How does a binder get a grip on a surface made of short helical stretches and loops, where small alanines sit among amides, hydroxyls and acids? Polar groups like these are comfortable in water, and whatever covers them has to make up for the water it displaces. That is the problem posed by our site, on an IclR family transcriptional regulator from Neisseriales. Every structure and binding effect here is a model prediction, and experiments might show something different.

Here is the target, possibly one domain of the protein: MNASHTPFERGLAVLQAFSADNPTLSVTEVSAQTGIPYAAVYRCLYTLNKMGFVQREAKGYFSVTAKVLALSQAYRKALDRPAPIRY

And here is our starting nanobody: QVQLVESGGGLVQPGGSLRLSCAASGFSFGYIAMTWVRQAPGKGPEWIATIRGNGSTEYDDSTKGRFTISRDNAKNTLYLQMTSLKPEDTALYYCAKPKPTDGDTRTVDFSYRGPGTQVTVSS

Folding the sequences together gives this model.
């Protein structure tokens, strides 16, 4: 992908800006972390909120929801299975 | 668990060059801002440079043109290329995961930082 990113790629980048030490972030803070323009970050957070991956906090802040935890559990369950030899 | 480990420091002559590395783990390194900060004995921390998730950069005026921040997201590694080193660049150099700010990335306020790597510039 060239210097511009698809909305999906930007959405994944926005989601991954959240971390244990920075669990709540505003649009401006996500933009500063990622370098993605404010308007694009806002649209990503709007979509992520609509899909239940982020929730709105007070004063224009956002945080991730337990839906993100469910994805991490899928990864952990995959590690518990004997992996087929195929790569 | 976040870990940041710097390397590449050492003793170097004035005018010399060094490349510092910072190995990062325990977080989604490639999507957030990372910073280099230095601290000389008896002084407060001094912001050097920031690189954002998309690769855009910002530099302190005193080292701009001599220092280059970069990242390799595939290797979860942050770099600082230093050239034209001067005795006043002598310091302990840290990579850091900065706390978020409303647009200003010139910060010495960190969530995490490494133990640092010593750079000594002396004849």
């Amino acid at each position: 992908m060239n210097a511009s990113h698809t909305p999906f790629e930007r959405g994944l980048a926005v989601l991954q800006a959240f971390s244990a030490d920075n669990p709540t972030l505003s649009v401006t803070e996500v933009s500063a972390q990622t370098g993605i323009p404010y308007a694009a970050v806002y649209r990503c957070l709007y979509t992520l909120n609509k899909m239940g991956f982020v929730q709105r906090e007070a004063k224009g802040y956002f945080s991730v929801t337990a839906k993100v935890l469910a994805l991490s559990q899928a990864y952990r369950k995959a590690l518990d299975r004997p992996a087929p030899i195929r790569y | 668990q976040v870990q940041l480990v710097e390397s590449g420091g050492g003793l170097v002559q004035p005018g010399g060059s060094l490349r510092l590395s910072c190995a990062a783990s325990g977080f989604s390194f490639g999507y957030i801002a990372m910073t280099w900060v230095r601290q000389a004995p008896g002084k407060g921390p001094e912001w050097i440079a920031t690189i954002r998730g998309n690769g855009s950069t910002e530099y302190d005026d005193s080292t701009k043109g001599r220092f280059t921040i970069s990242r390799d997201n595939a290797k979860n590694t942050l770099y600082l290329q230093m050239t034209s080193l001067k005795p006043e660049d002598t310091a302990l150099y840290y990579c850091a995961k900065p706390k978020p700010t409303d647009g200003d990335t010139r910060t010495v306020d960190f969530s995490y930082r490494g133990p640092g790597t010593q750079v000594t510039v002396s004849s």

We number each chain sequentially, without an antibody scheme. The nanobody's first binding loop, CDR1, meets target A13, Q16, A17 and Q33. CDR2 runs along target A32 to G35, and CDR3 reaches from target S19 to A32. Each step edits the binder, working from the best design so far, which we call the template.

We begin in CDR1 with I to V at position 32, where the isoleucine rests against target A17. Computed binding hardly moves, and the template stays. Valine only grazes target Q16, A17 and Q33, which suggests that the extra carbon of isoleucine contributes little.

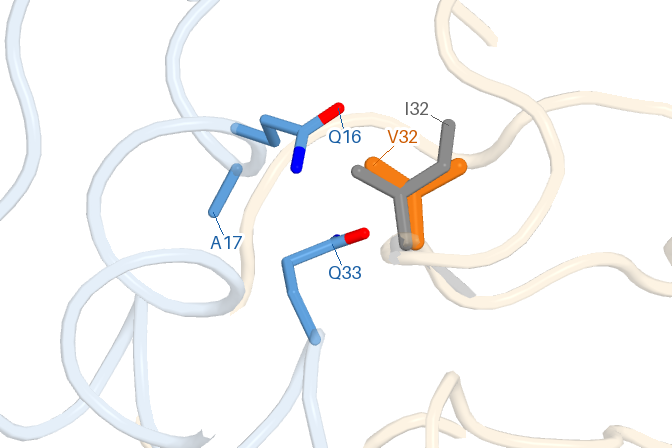
I to V at position 32 beside target Q16, A17 and Q33, with the old side chain gray, the new one orange and target residues blue. Dashes in these pictures mark polar contacts in a single prediction; the description keeps to bonds found in a majority of the models.

Next come A to G at position 33, R to L at 52 and P to V at 100. The alanine lies against target Q33 and pairs with its backbone. The arginine hydrogen-bonds to the backbone of target A32 and touches G35, while the proline covers target N22, L25 and E29. This variant ranks far worse. It has no reliable docked structure, so we cannot assign the blame.

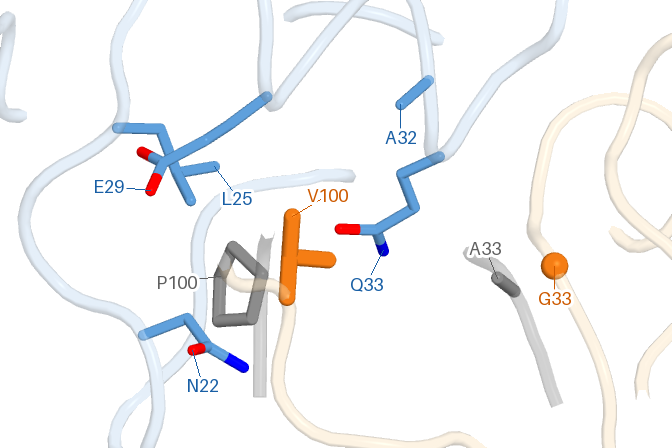
P to V at position 100 and A to G at 33, with target N22, L25, E29 and Q33.

In CDR3, we try T to H at position 101, D to Q at 102 and S to R at 111. The threonine scarcely reaches the target, the aspartate touches target T28 near the like-charged E29, and the serine hydrogen-bonds to target D21. The ranking is about level, so nothing is kept. Binder Q102 gains a backbone hydrogen bond with target E29, but bonds to target D21 and S19 disappear. Gains and losses may cancel.

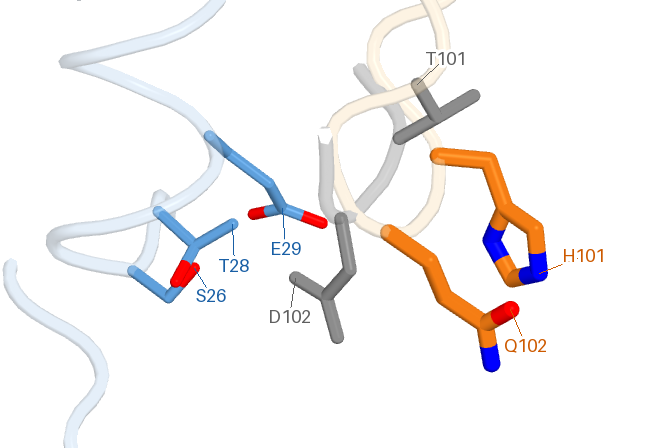
D to Q at position 102 and T to H at 101, near target S26, T28 and E29.

Now take G to E at position 53, D to V at 102 and G to Q at 103. Binder G53 pairs backbone to backbone with target Q33, binder D102 sits on target T28, and binder G103 skims target T28 and A32. Computed binding goes down sharply, with no dependable pose. Possibly the close backbone approach at 53 leaves no room for glutamate, though that edit is not isolated.

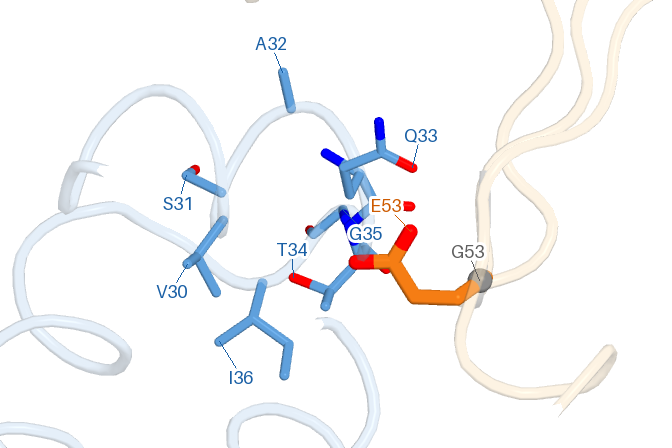
G to E at position 53, laid onto the template's pose, with target V30 through I36.

What about I to W at position 32 with R to N at 52? The isoleucine contacts target A17, and the arginine target A32 and G35. The pair scores far below the template and cannot be placed with confidence. Tryptophan may be too bulky, or asparagine too short.

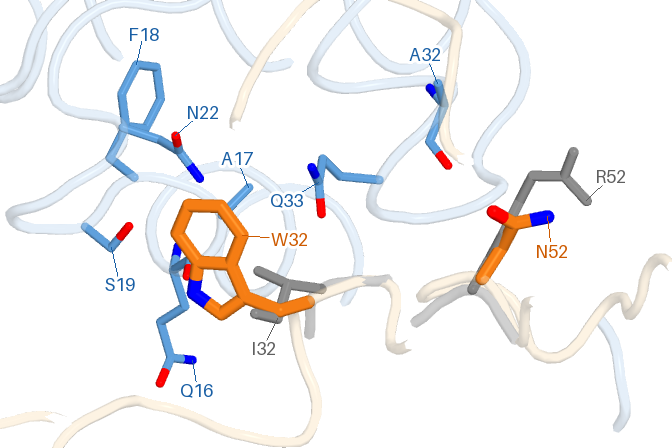
R to N at position 52 and I to W at 32, laid onto the template's pose, with target Q16, A17, A32 and Q33.

Within CDR1, we make S to Y at position 28 and A to T at 33. The serine hydrogen-bonds to target Q16, and the alanine to target Q33. This is predicted to weaken binding greatly, and no trustworthy complex emerges. Threonine branches right beside the main chain and might disturb the backbone pairing, although the tyrosine could also be responsible.

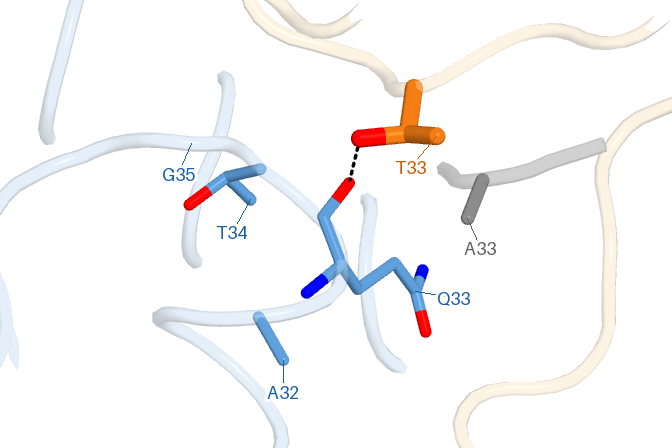
A to T at position 33, with target A32 through G35.

The next step spans all three loops: Y to F at position 31, R to K at 52 and D to K at 102. The tyrosine lies on target A13 and Q16, the arginine meets target A32 and G35, and the aspartate target T28. The variant scores about even, and the template stands. Phenylalanine keeps the ring's contacts, so the hydroxyl looks dispensable. Binder K52 loses the bond to target A32, perhaps offsetting what binder K102 gains by touching target E29 and bonding to target Y61.

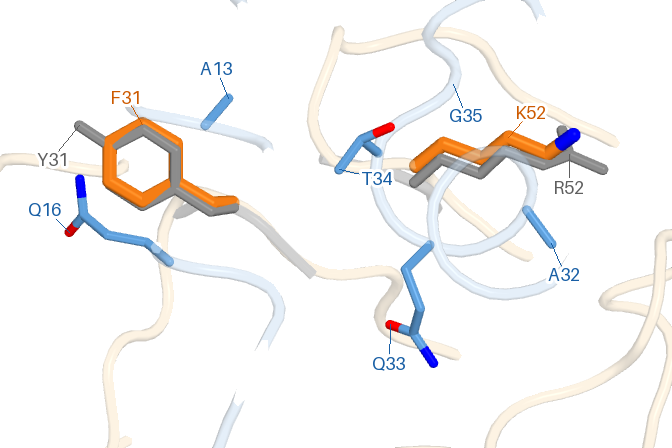
Y to F at position 31 and R to K at 52, with target A13, Q16, A32 and G35.

Consider I to P at position 32, again replacing the side chain that meets target A17. It ranks far worse, without a credible pose. Proline restricts the backbone and lacks an amide hydrogen, so it plausibly distorts the loop just where binder A33 pairs with the target.

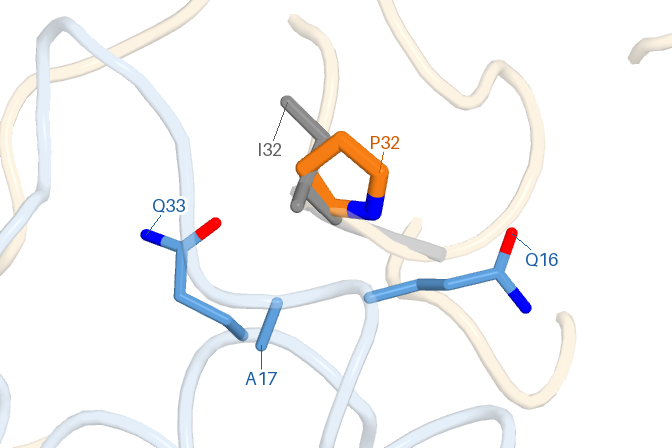
I to P at position 32, with target Q16, A17 and Q33.

Then we have D to G at position 102, where the aspartate leans on target T28 beside E29. Computed binding goes up, and this becomes the template. The glycine makes a backbone hydrogen bond with target E29 and binder P100 reaches target Q33, though binder K97 loses its bond to target S19. Relief of charge repulsion is a likely reason. Glutamine and lysine removed that acid too, but their companion edits may have hidden a benefit.

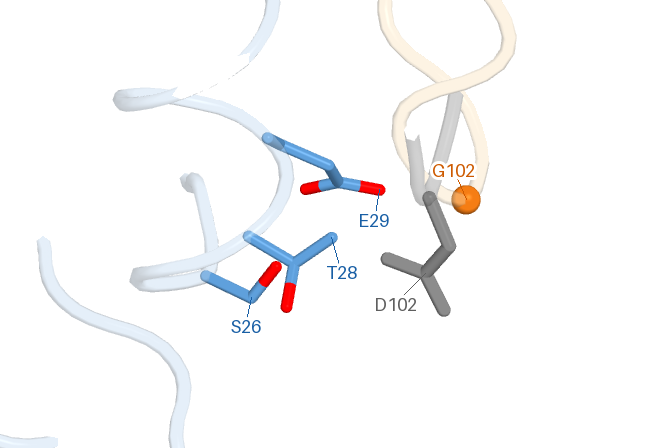
D to G at position 102, with target S26, T28 and E29.

On that template come P to L at position 100 and V to T at 108. The proline touches target N22, L25, E29 and Q33, and the valine has no lasting contact. The variant ranks better, and both edits carry forward. Leucine settles on target A32 and Q33, binder P98 and K99 gain backbone hydrogen bonds to target Q33 and N22 respectively, and the bond to target S19 returns. Losing the proline may let the loop fit more closely. Binder T108 makes no steady contact, but could help indirectly.

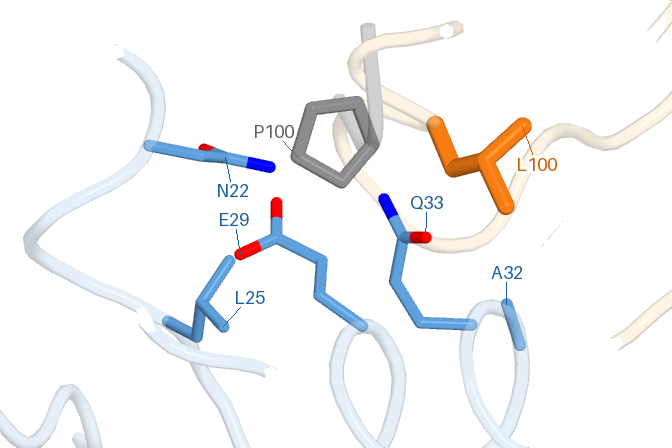
P to L at position 100, with target N22, L25, E29, A32 and Q33.

We turn to I to Y at position 32, A to L at 33 and N to T at 54. The first two touch target A17 and Q33 respectively, and the asparagine hydrogen-bonds to the backbone of target T34 and G35. The predicted result is much weaker binding, with no convincing placement. Larger or branched side chains may crowd this close meeting of backbones.

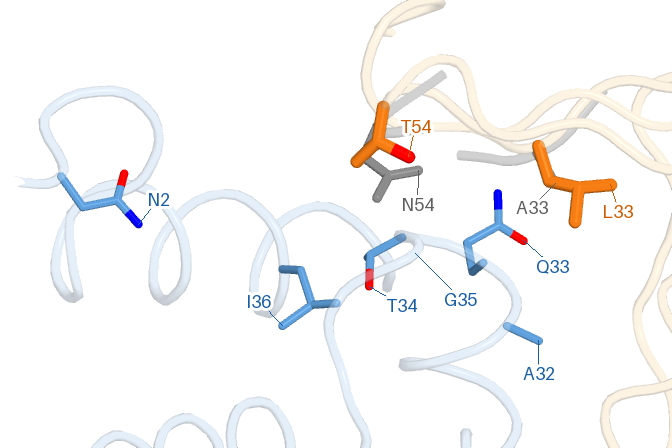
N to T at position 54 and A to L at 33, with target A32 through I36.

Another combination is Y to H at position 31, K to Y at 99 and T to R at 101. The old tyrosine covers target A13 and Q16, the lysine has a backbone bond to target N22, and the threonine just brushes target E29. This scores above the template and replaces it. Binder H31 keeps the ring contacts and adds a hydrogen bond to target Q16. Binder Y99 lies against target N22, with backbone bonds to it and to target Q33, and binder R101 also bonds to that asparagine. Satisfying these amides probably helps, though the credit belongs to the edits as a group.

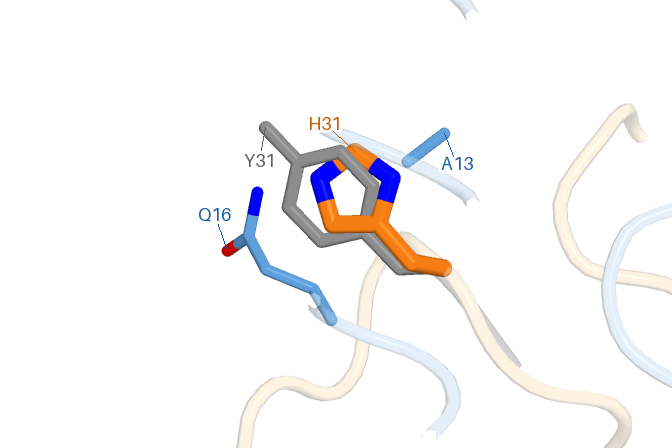
Y to H at position 31, with target A13 and Q16.

From there we try S to R at position 28, I to L at 32 and Y to A at 99. The serine's partner is target Q16, the isoleucine's is A17, and the tyrosine's are N22 and Q33. Computed binding drops steeply. Arginine bonds to the backbone of target Q16 and F18, and leucine shifts to target Q33, but alanine hardly reaches target N22. Binder A33 and P98 each lose a backbone bond to target Q33, which may outweigh the gains.

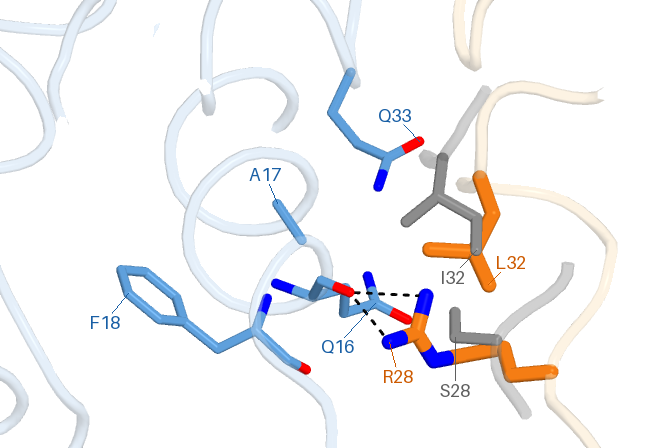
S to R at position 28 and I to L at 32, with target Q16, A17, F18 and Q33.

Suppose we make S to F at position 28, H to L at 31 and Y to K at 99. Serine and histidine both hydrogen-bond to target Q16, and the tyrosine rests on target N22. This ranks far below the template. Phenylalanine and leucine touch target Q16 without bonding to it, and lysine retains only the backbone bond to target N22. Covering an amide while removing its polar partners is probably costly.

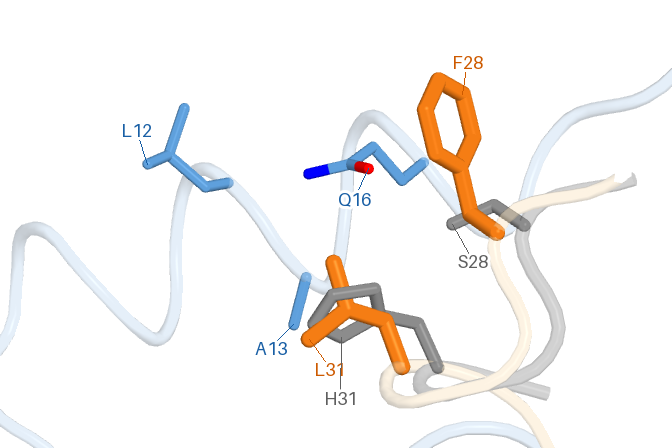
H to L at position 31 and S to F at 28, with target L12, A13 and Q16.

Now comes G to R at position 102, where glycine has a backbone bond to target E29. Predicted binding is essentially unchanged, so glycine stays. Arginine makes the same bond and no salt bridge. This suggests that the earlier gain owed more to losing the acid than to glycine's size or flexibility.

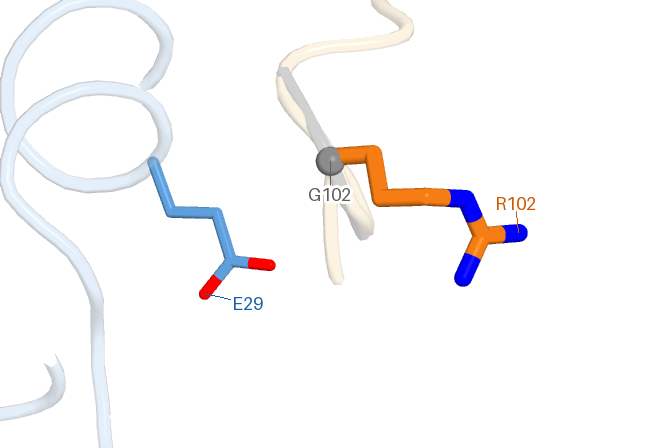
G to R at position 102, with target E29.

The following step brings R to H at position 52, G to D at 53 and G to E at 102. The arginine lies over target A32 and G35, and the glycines make backbone bonds to target Q33 and E29 respectively. The design scores far lower and finds no reliable pose. Crowding at 53 and renewed repulsion from target E29 are both plausible, and the histidine may contribute.

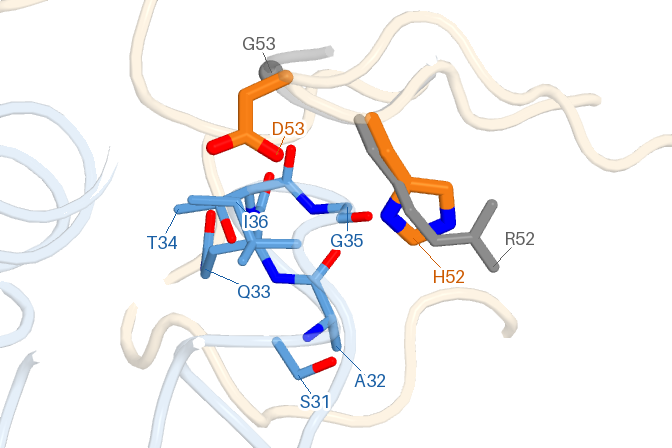
R to H at position 52 and G to D at 53, laid onto the template's pose, with target S31 through I36.

Next are A to L at position 33, Y to K at 99 and R to T at 101. The alanine pairs with target Q33, and the other two both bond to target N22. Binding is predicted to weaken a great deal. Leucine still touches target Q33 but loses the backbone-to-backbone bond, while lysine only skims target N22 and threonine lets go of it. Two anchors seem to loosen together.

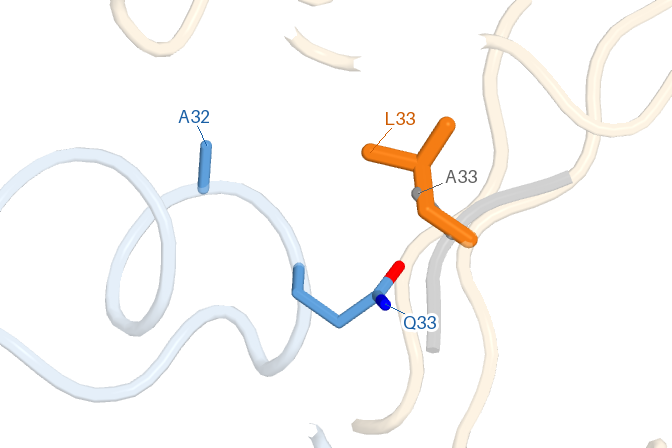
A to L at position 33, with target A32 and Q33.

Back in CDR3, take P to L at position 98, Y to R at 99 and T to L at 105. The proline has a backbone bond to target Q33, the tyrosine holds target N22 and Q33, and the threonine grazes target A32. This ranks much worse. Binder L98 keeps its bond, but R99 makes only glancing contact and L105 none that lasts. Binder R101 and S111 also lose their bonds to target N22 and D21, so the loop probably sits less snugly.

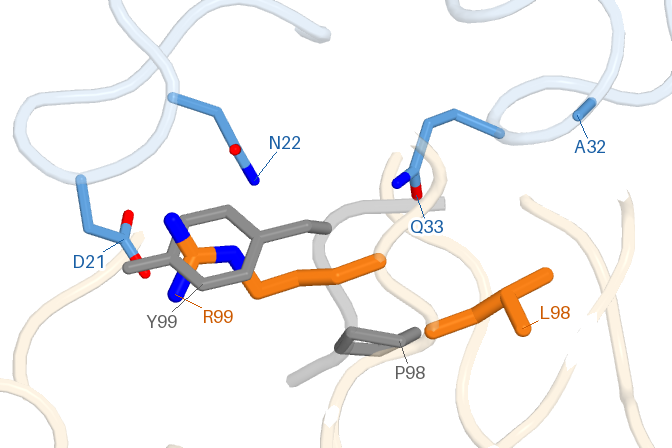
Y to R at position 99 and P to L at 98, with target D21, N22, A32 and Q33.

And what of A to Q at position 33, where the alanine nestles against target Q33 and pairs with its backbone? Computed binding falls a long way, leaving no dependable structure. Here the edit stands alone, so the loss is its own, and it supports the idea that the backbone pairing leaves little room for a larger side chain.

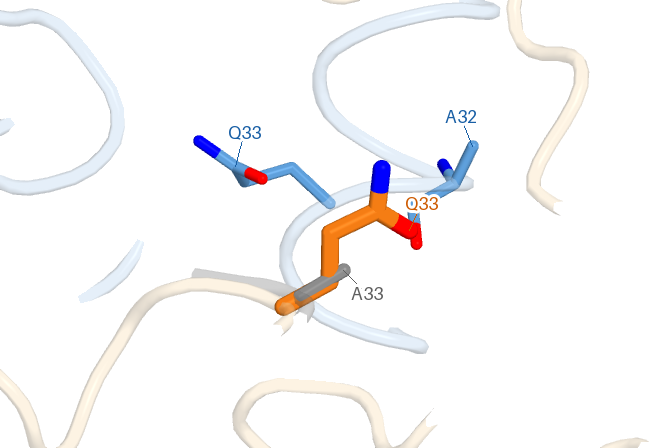
A to Q at binder position 33, with target A32 and Q33.

The best design is therefore the template carrying H31, Y99, L100, R101, G102 and T108. It ranks far better than the starting nanobody, and its interface is predicted with confidence.

Its sequence is: QVQLVESGGGLVQPGGSLRLSCAASGFSFGHIAMTWVRQAPGKGPEWIATIRGNGSTEYDDSTKGRFTISRDNAKNTLYLQMTSLKPEDTALYYCAKPYLRGGDTRTTDFSYRGPGTQVTVSS

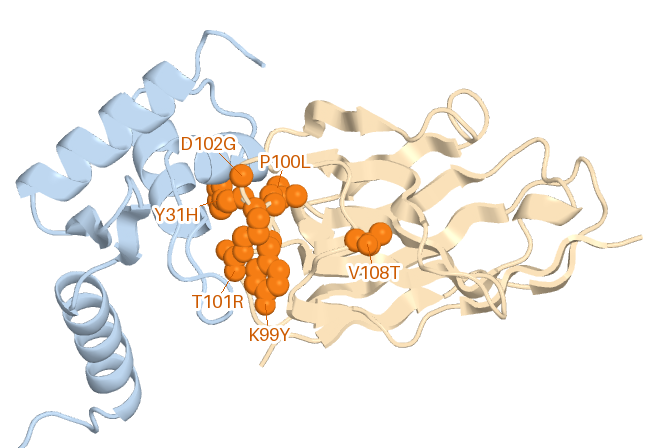
The whole final complex, with the target pale blue, the binder pale orange and side chains that differ from the start as orange spheres.

So what does this target want? The predictions favor close backbone pairing with target Q33 and T34, carried by binder A33, G53 and N54. Keep alanine at 33 and, on less direct evidence, glycine at 53. They favor polar partners for the target's amides, with binder S28 and H31 at target Q16, and the aromatic Y99 and long R101 at target N22. Every variant that gives up that tyrosine ranks far worse, though always alongside other edits. Aliphatic side chains suit binder position 32, as isoleucine or valine, and position 100, as leucine. Binder K97, never edited, supplies a salt bridge to target D21, supported by binder S111 and Y112.

The predictions argue against proline at binder position 32, and probably large rings there, against bulk at 33 or 53, and against purely hydrophobic cover for target Q16. At binder position 102, glycine and arginine do about equally well, and the thing to avoid is an acid beside target E29.